# Substitutions in a minibinder against acyl-CoA thioester hydrolase

Target sequence: MSLPKILECQTKIRFQDCDPFNHLNNAAYINYMINAREDQVEKHYKLDIFEMAKNHGVSWVVSTNQIAYMRPALLMETVTVQSQLIHFNESELFVELRMYNEDKTELKAVMWSTFVHFNLLKQKRWKHDEQLHSLFESVKNPTPQSSFEERIKSLKPQKV

Starting binder, 74 residues: SLIMLAIRQFAGFLRRRAALFDRRDLRRFERLARRIRRYYDRVGSDDDEEFSAEARPVFRLFIRMLRDAEEAQQ

Predicted complex (target, then binder):
């Protein structure tokens, strides 16, 4: 059986992460989506970042985030977070994450994140091993758009 | 710097899961992280042997804390 290329899970927006208007803080979107991706890759790819750091001294560090906000996530709302690996190279991963309402009928945010493989003991950028490379090759799922700007434009609702 | 980004990310990781870790280790990690940040702010670079030596205890402590948390779960 092949591994899924689009991962998803649900989570609930909590009071401590909202602004006075009961909307999720802009910075908190990033944490909600990154944490969701971590749980998703552990569940579906058996890629446990906790174990990798503990046993192999390697991890991934988020180096960049590009995020677009389209609709507010609300206090105590259940949201669906999807993610997919859109590209990778010898030491980096490029991931698209999307936050929706519960039933995925309204897109709330889109993020492109870059992860850099890092060796904690050597303190430098690290190459993915053969097993990781094989996994990433099998699950990569590029978007049709080559830029974040074009991607956002393609995902926005058309009201003409 | 990638090293400083890693330390900040690991500090966040530990904070989000603080219940899994010894409180004394959490405090020690924060102290070591602050020390290396002050060094970086003063020197402005992370590409010398002295910086690497100052950062090493932070990463070694992080790995040990993860191992200790696993043993406590068994």
């Amino acid at each position: 059986m092949s591994l899924p290329k689009i991962l998803e899970c649900q989570t609930k927006i909590r009071f401590q992460d909202c602004d006075p208007f009961n909307h999720l803080n802009n910075a908190a979107y990033i944490n909600y989506m990154i944490n969701a991706r971590e749980d998703q890759v552990e569940k579906h790819y058996k890629l446990d970042i906790f174990e990798m750091a503990k046993n192999h001294g390697v991890s991934w560090v988020v180096s960049t985030n590009q995020i677009a906000y389209m609709r507010p996530a609300l206090l105590m709302e259940t949201v669906t977070v999807q993610s997919q690996l859109i590209h990778f190279n010898e030491s980096e991963l490029f991931v698209e994450l999307r936050m929706y309402n519960e039933d995925k009928t309204e897109l709330k945010a889109v993020m492109w994140s870059t992860f850099v493989h890092f060796n904690l003991l050597k303190q430098k950028r690290w190459k993915h091993d053969e097993q990781l490379h094989s996994l990433f090759e099998s699950v990569k799922n590029p978007t049709p758009q080559s830029s974040f700007e074009e991607r956002i434009k393609s995902l926005k609702p058309q009201k003409v | 710097s990638l090293i400083m980004l890693a330390i900040r990310q690991f500090a966040g990781f530990l904070r989000r899961r603080a219940a899994l870790f010894d409180r004394r280790d959490l405090r020690r990690f924060e102290r070591l992280a602050r020390r290396i940040r002050r060094y970086y702010d003063r020197v402005g670079s992370d590409d010398d042997e002295e910086f690497s030596a100052e950062a090493r205890p932070v990463f070694r402590l992080f790995i040990r804390m993860l191992r200790d948390a696993e043993e406590a779960q068994q």

The site combines a target helix bearing F50 and K54, strands bearing V61 and F118, and the neighboring stretch from L120 to Q123. The binder meets it with helices 1 and 3. All structures and outcomes are computed, with each effect drawn from comparing predicted interfaces rather than from measurement. Each step modifies the running best, initially the starting binder.

## Step 1: A55G and R56S

Binder A55 and R56, in helix 3, only graze target Q123. The predicted interface after these substitutions is likely far worse than that of the running best, so both are dropped. No reliable bound arrangement emerges. Such light contacts explain little, though glycine and serine may weaken the helix.

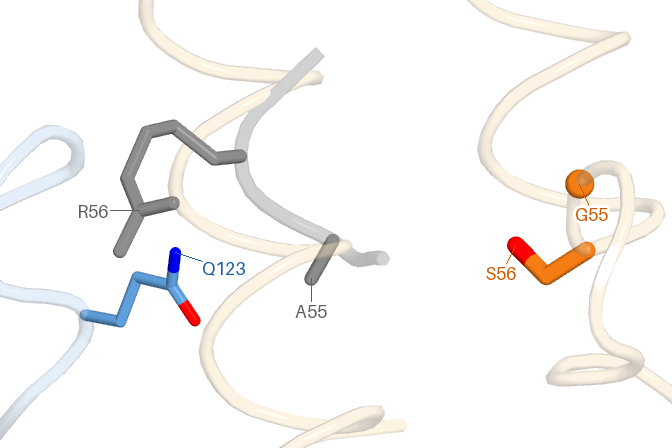
A55G and R56S are overlaid on the earlier pose near target Q123, with old side chains gray, new ones orange and target residues blue. These views use one predicted model apiece and draw its polar contacts as dashes; the text goes by what most predictions agree on, which may be fewer bonds.

## Step 2: A6N, F21Y and Q73I

Binder A6 rests against target F118, F21 brushes target F50, and Q73 has no steady partner. Looking at this set, the predicted binding verdict is strongly unfavorable, and it is discarded. The model cannot place the variant confidently. A larger, polar asparagine may fit poorly against F118, but its effect is not isolated.

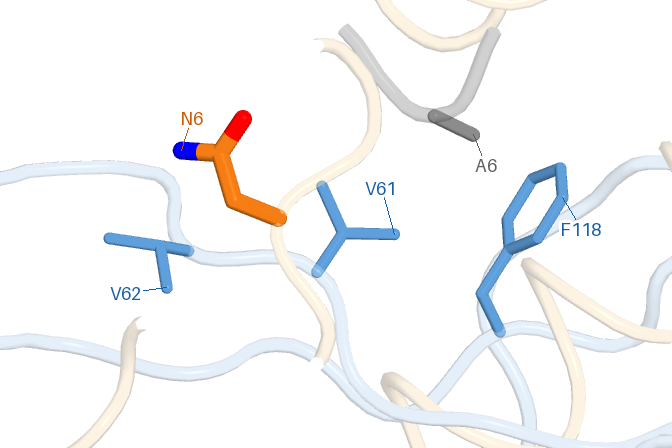
A6N is overlaid on the earlier pose beside target V61, V62 and F118.

## Step 3: S52T, A55H and L66F

Binder S52 hydrogen-bonds to target Q123, which A55 grazes, while L66 lies against target F50, A53 and K54. The sequence containing these substitutions is predicted to bind far more loosely and is set aside. Its placement is uncertain. Every replacement adds bulk, so crowding is a possible cause.

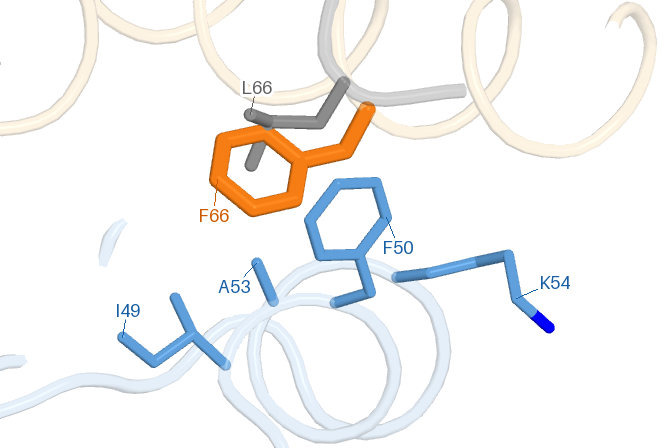
L66F is shown with target I49, F50, A53 and K54.

## Step 4: A11G and G12R

Neither A11 nor G12, in binder helix 1, touches the target consistently. The modelled interface is likely about equal to that of the running best, which stays in place. G11 remains free and R12 just reaches target N31, apparently too little to matter.

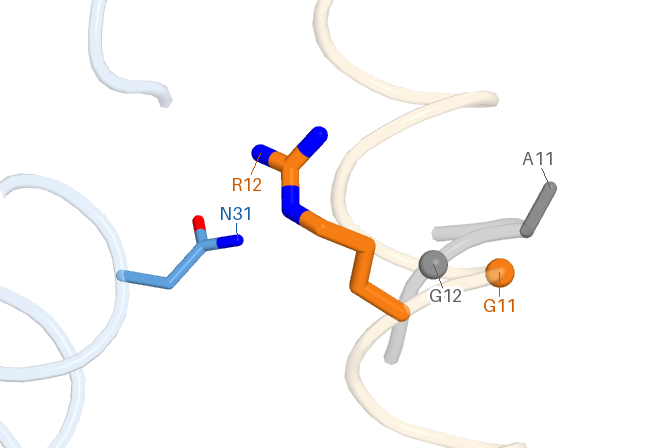
A11G and G12R are shown near target N31.

## Step 5: G12R, F13Y and S52R

Binder G12 has no steady partner, F13 leans on target F50, and S52 hydrogen-bonds to target Q123. For this combination, the predicted binding verdict is favorable, and it becomes the running best.

R52 lies along target Q123 and hydrogen-bonds to the backbone of K122 and Q123. Y13 keeps the F50 contact, and R12 skims target N31 and N35. Binder R56 gains a bond to the target L121 backbone, while I3 and F62 loosen from target F118 and L120, respectively. Arginine's reach to backbone carbonyls plausibly helps, though the credit is shared.

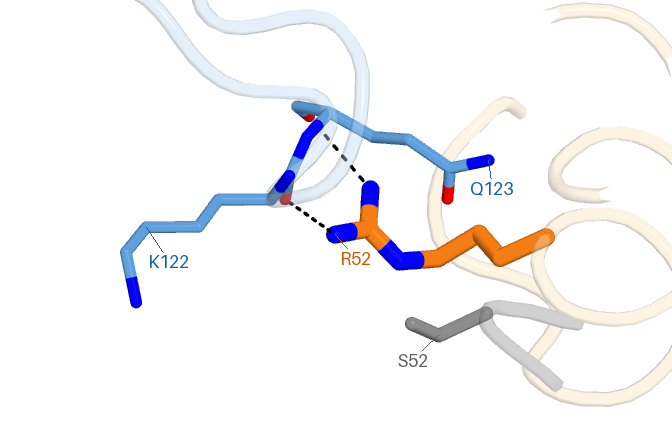
S52R is shown with target K122 and Q123.

## Step 6: F21S and F62W

Binder F21 lightly touches target F50, and F62 grazes target A53 and L120. The sequence containing this pair is predicted to bind more loosely and is not kept.

S21 has no steady contact, while W62 settles against target F50. Binder Y13 gains a hydrogen bond to target E38, but F10, R17 and R56 lose their links to target S59, D39 and L121, respectively. The large indole may shift how the helices sit.

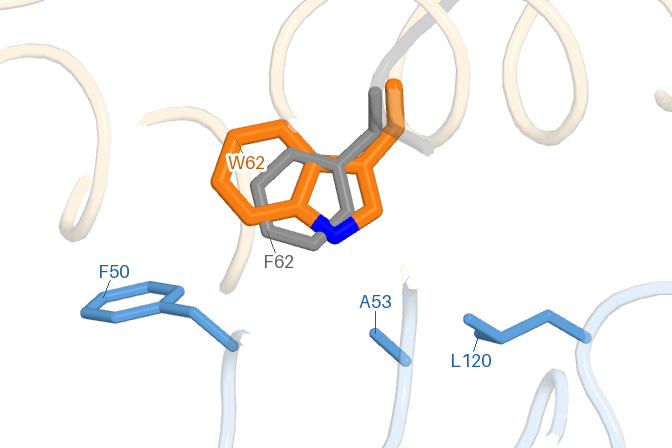
F62W is shown with target F50, A53 and L120.

## Step 7: R16E and R56F

Binder R16 lies against target N35 and forms a salt bridge with D39, while R56 hydrogen-bonds to the target L121 backbone. The predicted interface is likely better than that of the running best, so both substitutions carry forward.

F56 now covers target L121, and binder I3 and F62 regain their contacts with target F118 and L120. E16 only brushes target N35, and binder R17 also loses its salt bridge to D39. Improved nonpolar packing may outweigh the lost ion pairs, which often contribute little when exposed to water.

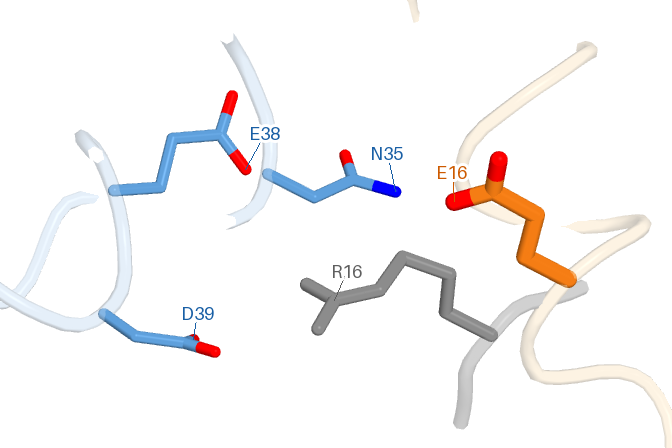
R16E is shown with target N35, E38 and D39.

## Step 8: I36A, R60E and F62Y

Binder I36, in helix 2, has no steady target contact, R60 grazes target L121, and F62 rests on target L120. Looking at these substitutions, the predicted binding verdict is favorable, and the variant becomes the running best.

A36, E60 and Y62 contact the target much as their predecessors did. The gains appear in helix 1, where R12 hydrogen-bonds to target N35 and Y13 both touches and hydrogen-bonds to target E38. A subtle repositioning could account for this, but the local contacts do not reveal which substitution matters.

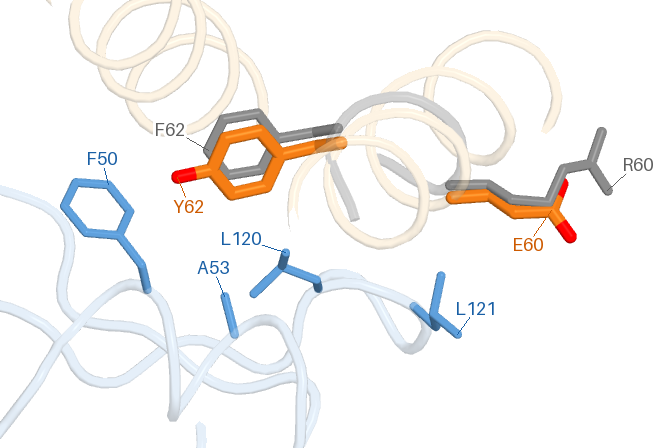
F62Y and R60E are shown with target F50, A53, L120 and L121.

## Step 9: Y13H, F59W and I63M

Binder Y13 bonds to target E38 and lies against I49 and F50. Binder F59 meets target F118, L120 and Q123, and I63 meets target K54, L120 and L121. The sequence containing these substitutions is predicted to bind far more loosely and is dropped.

W59 keeps its neighbors and adds hydrogen bonds to target L120 and Q123. However, H13 loses target I49, M63 loses L121, and binder Y62 leaves L120. The added bonds apparently cannot compensate for poorer packing.

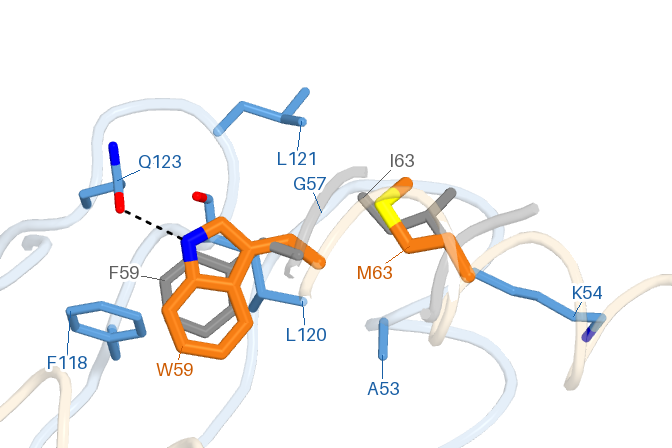
F59W and I63M are shown with target K54, F118, L120, L121 and Q123.

## Step 10: L2E, R17P and A55L

Binder L2 nestles among target V61, V116, F118 and R125, R17 lies against target F50, and A55 grazes target Q123. The predicted interface is likely far worse than that of the running best, which is retained. No dependable pose is found. Glutamate brings charge to a largely nonpolar patch and proline disrupts helical hydrogen bonding, so either could be responsible.

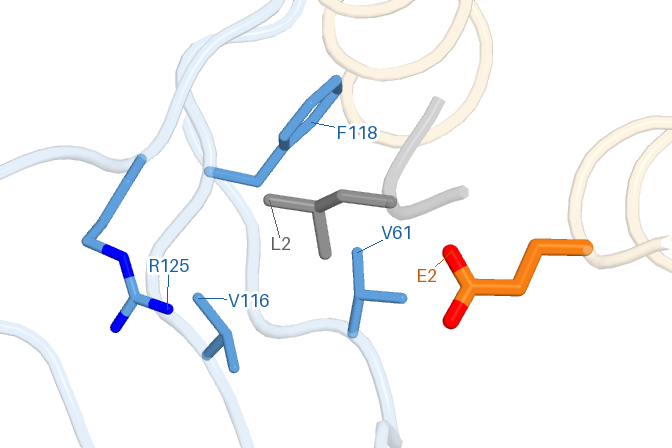
L2E is overlaid on the earlier pose among target V61, V116, F118 and R125.

## Step 11: F10P, E16R and F56R

Binder F10 contacts target S59 and L120, E16 now hydrogen-bonds to target N35, and F56 covers target L121. For this set, the predicted binding verdict is unfavorable, and none of it carries forward.

P10 has no steady contact, R16 only skims target N35, and R56 returns to the L121 backbone. Binder L2, R12 and Y13 also lose interactions. Proline may distort helix 1, although undoing step 7 could contribute too.

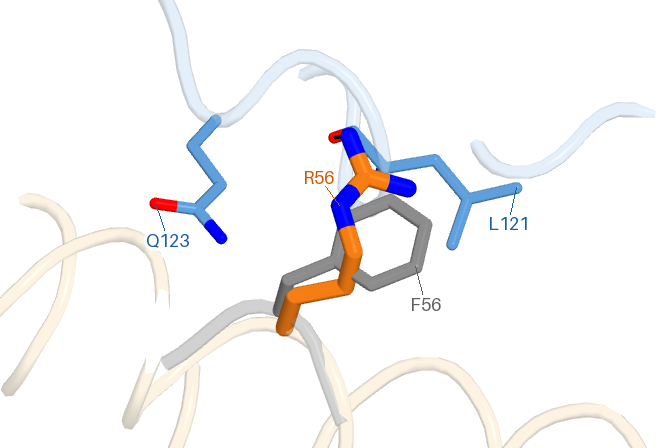
F56R is shown with target L121 and Q123.

## Step 12: E16Y, R52Q and A55L

Binder E16 bonds to target N35, R52 bonds to the backbone of target K122 and Q123, and A55 grazes Q123. The sequence containing these substitutions is predicted to bind far more loosely and is discarded.

Y16 reaches target D39 and L55 touches Q123, but Q52 keeps only the bond from its own backbone to Q123. Binder Y13 loses target E38, and F10 loses S59. The shorter glutamine probably cannot reproduce arginine's hold, though other changes may share the cost.

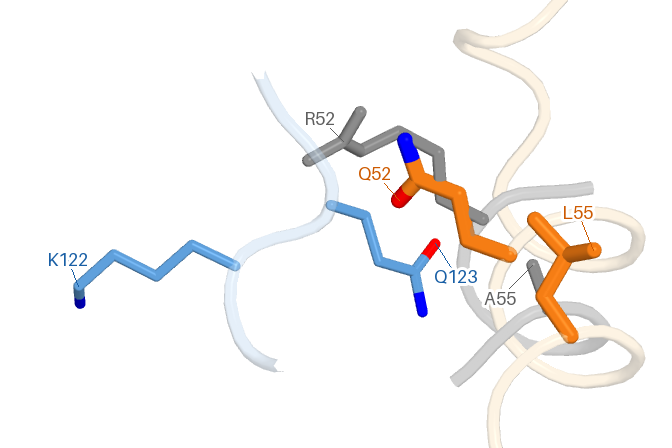
R52Q and A55L are shown with target K122 and Q123.

## Step 13: R17Y and E70Y

Binder R17 lies against target F50, while E70 forms a salt bridge with target K54 near the like-charged E51. The predicted interface is likely far worse than that of the running best, so the pair is dropped. The variant has no trustworthy placement. Losing the salt bridge or accommodating the rings might be responsible.

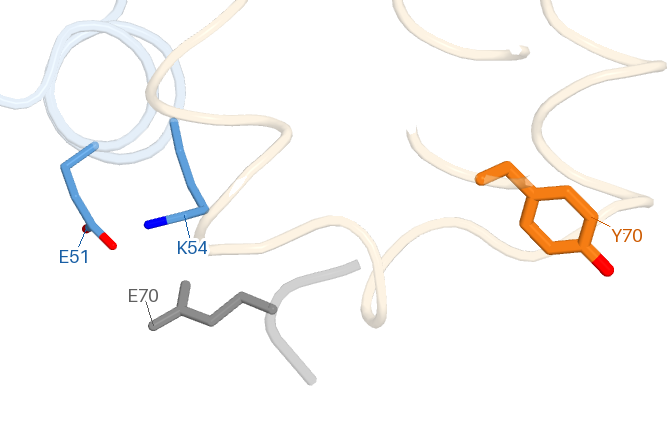
E70Y is overlaid on the earlier pose beside target E51 and K54.

## Step 14: E60D, R67K and E70D

Binder E60 grazes target L121, R67 touches target K54 and bonds to its backbone, and E70 pairs with its charge. Looking at these substitutions, the predicted binding verdict is roughly neutral, and the running best stands.

D60 still grazes target L121, D70 preserves the salt bridge, and K67 touches K54 without the backbone bond. Binder L2 loses target R125. Conserving the charges seems sufficient here.

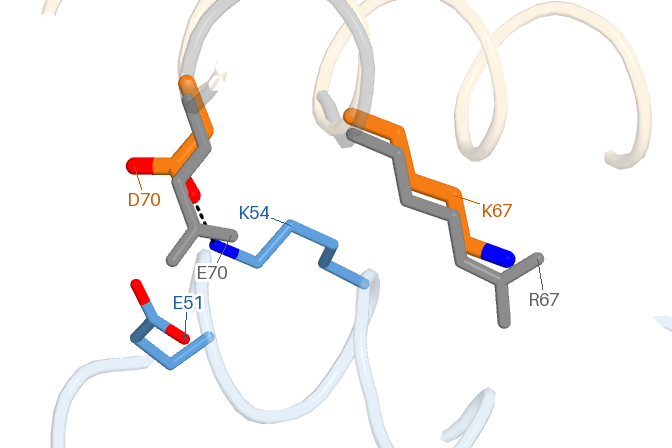
E70D and R67K are shown with target E51 and K54.

## Step 15: F59L, Y62F and L66I

Binder F59 meets target F118, L120 and Q123, Y62 rests on target L120, and L66 spans target F50 and K54. The sequence containing these substitutions is predicted to bind far more loosely and is not kept.

L59 loses target F118, F62 moves to F50, and I66 retains only K54. Binder L2 and F10 also lose contacts. All the replacements are nonpolar, which suggests that shape matters as well as hydrophobicity.

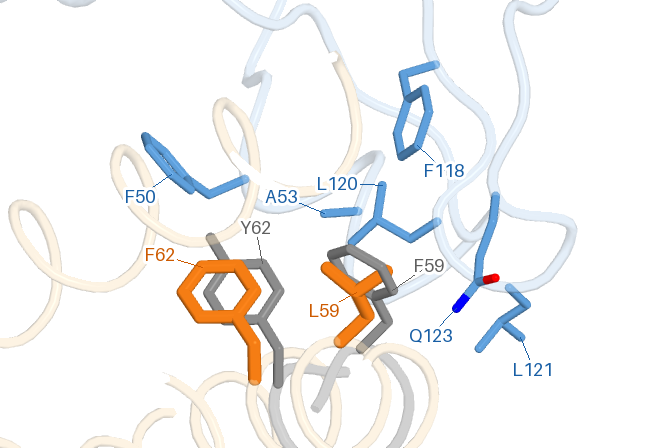
F59L and Y62F are shown with target F50, F118, L120 and Q123.

## Step 16: F59Y and L66Y

Binder F59 sits against target F118, L120 and Q123, and L66 against target F50 and K54. The predicted interface is likely far worse than that of the running best, and both substitutions are dropped.

Y59 loses target F118 and Y66 loses K54. Binder L5 and I63 gain contacts, but L2 slips from target V61 and R125, and Y62 from L120. The extra bulk and hydroxyl groups may disturb a close fit.

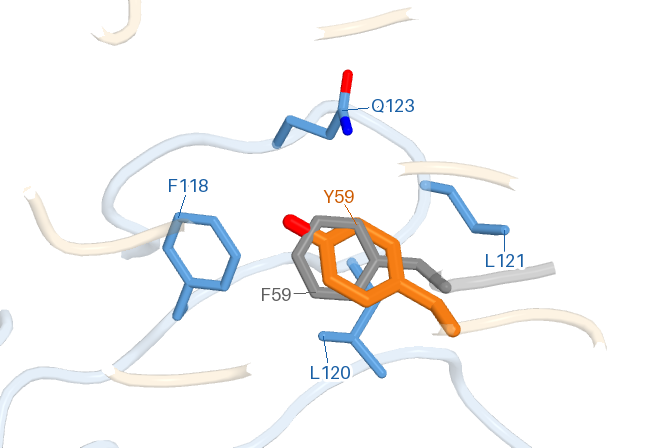
F59Y is shown with target F118, L120, L121 and Q123.

## What the target wants

The best design comes from step 8 and carries G12R, F13Y, R16E, I36A, S52R, R56F, R60E and F62Y. Its modelled interface is confident, and it is predicted to bind far better than the starting binder.

Final sequence: SLIMLAIRQFARYLRERAALFDRRDLRRFERLARRARRYYDRVGSDDDEEFRAEAFPVFELYIRMLRDAEEAQQ

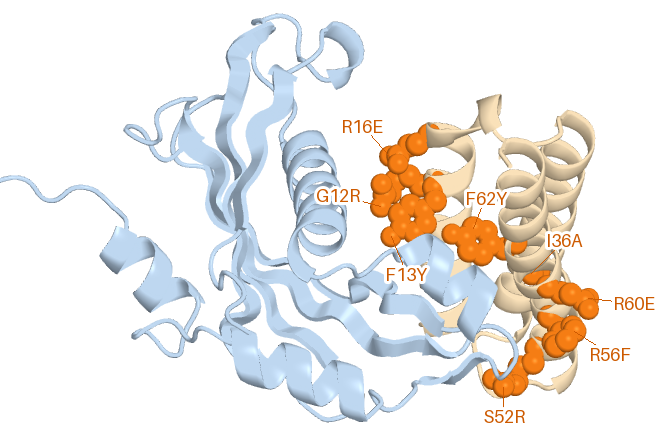
The final complex shows the target in pale blue, the binder in pale orange and the side chains changed from the start as orange spheres.

Because substitutions came in groups, individual preferences remain inferences. The predictions favor a closely fitted nonpolar center. Binder L2, I3 and a small A6 cover the strand surface around target F118. Binder F10, F56, F59, Y62 and I63 surround target L120 and L121, while L66 spans target F50 and K54.

Around this center, they favor polar groups with suitable reach. Binder Q9 bonds to the backbone of target W60 and V62, and R52 to that of K122 and Q123. Binder R12, Y13 and E16 engage target N35 and E38. A basic residue at binder position 67 and an acidic one at 70 suit target K54.

The predictions argue against proline in helix 1, charge at binder position 2, and resizing or reshaping F59 and L66. They also give no reason to trade well-fitted packing for extra hydrogen bonds.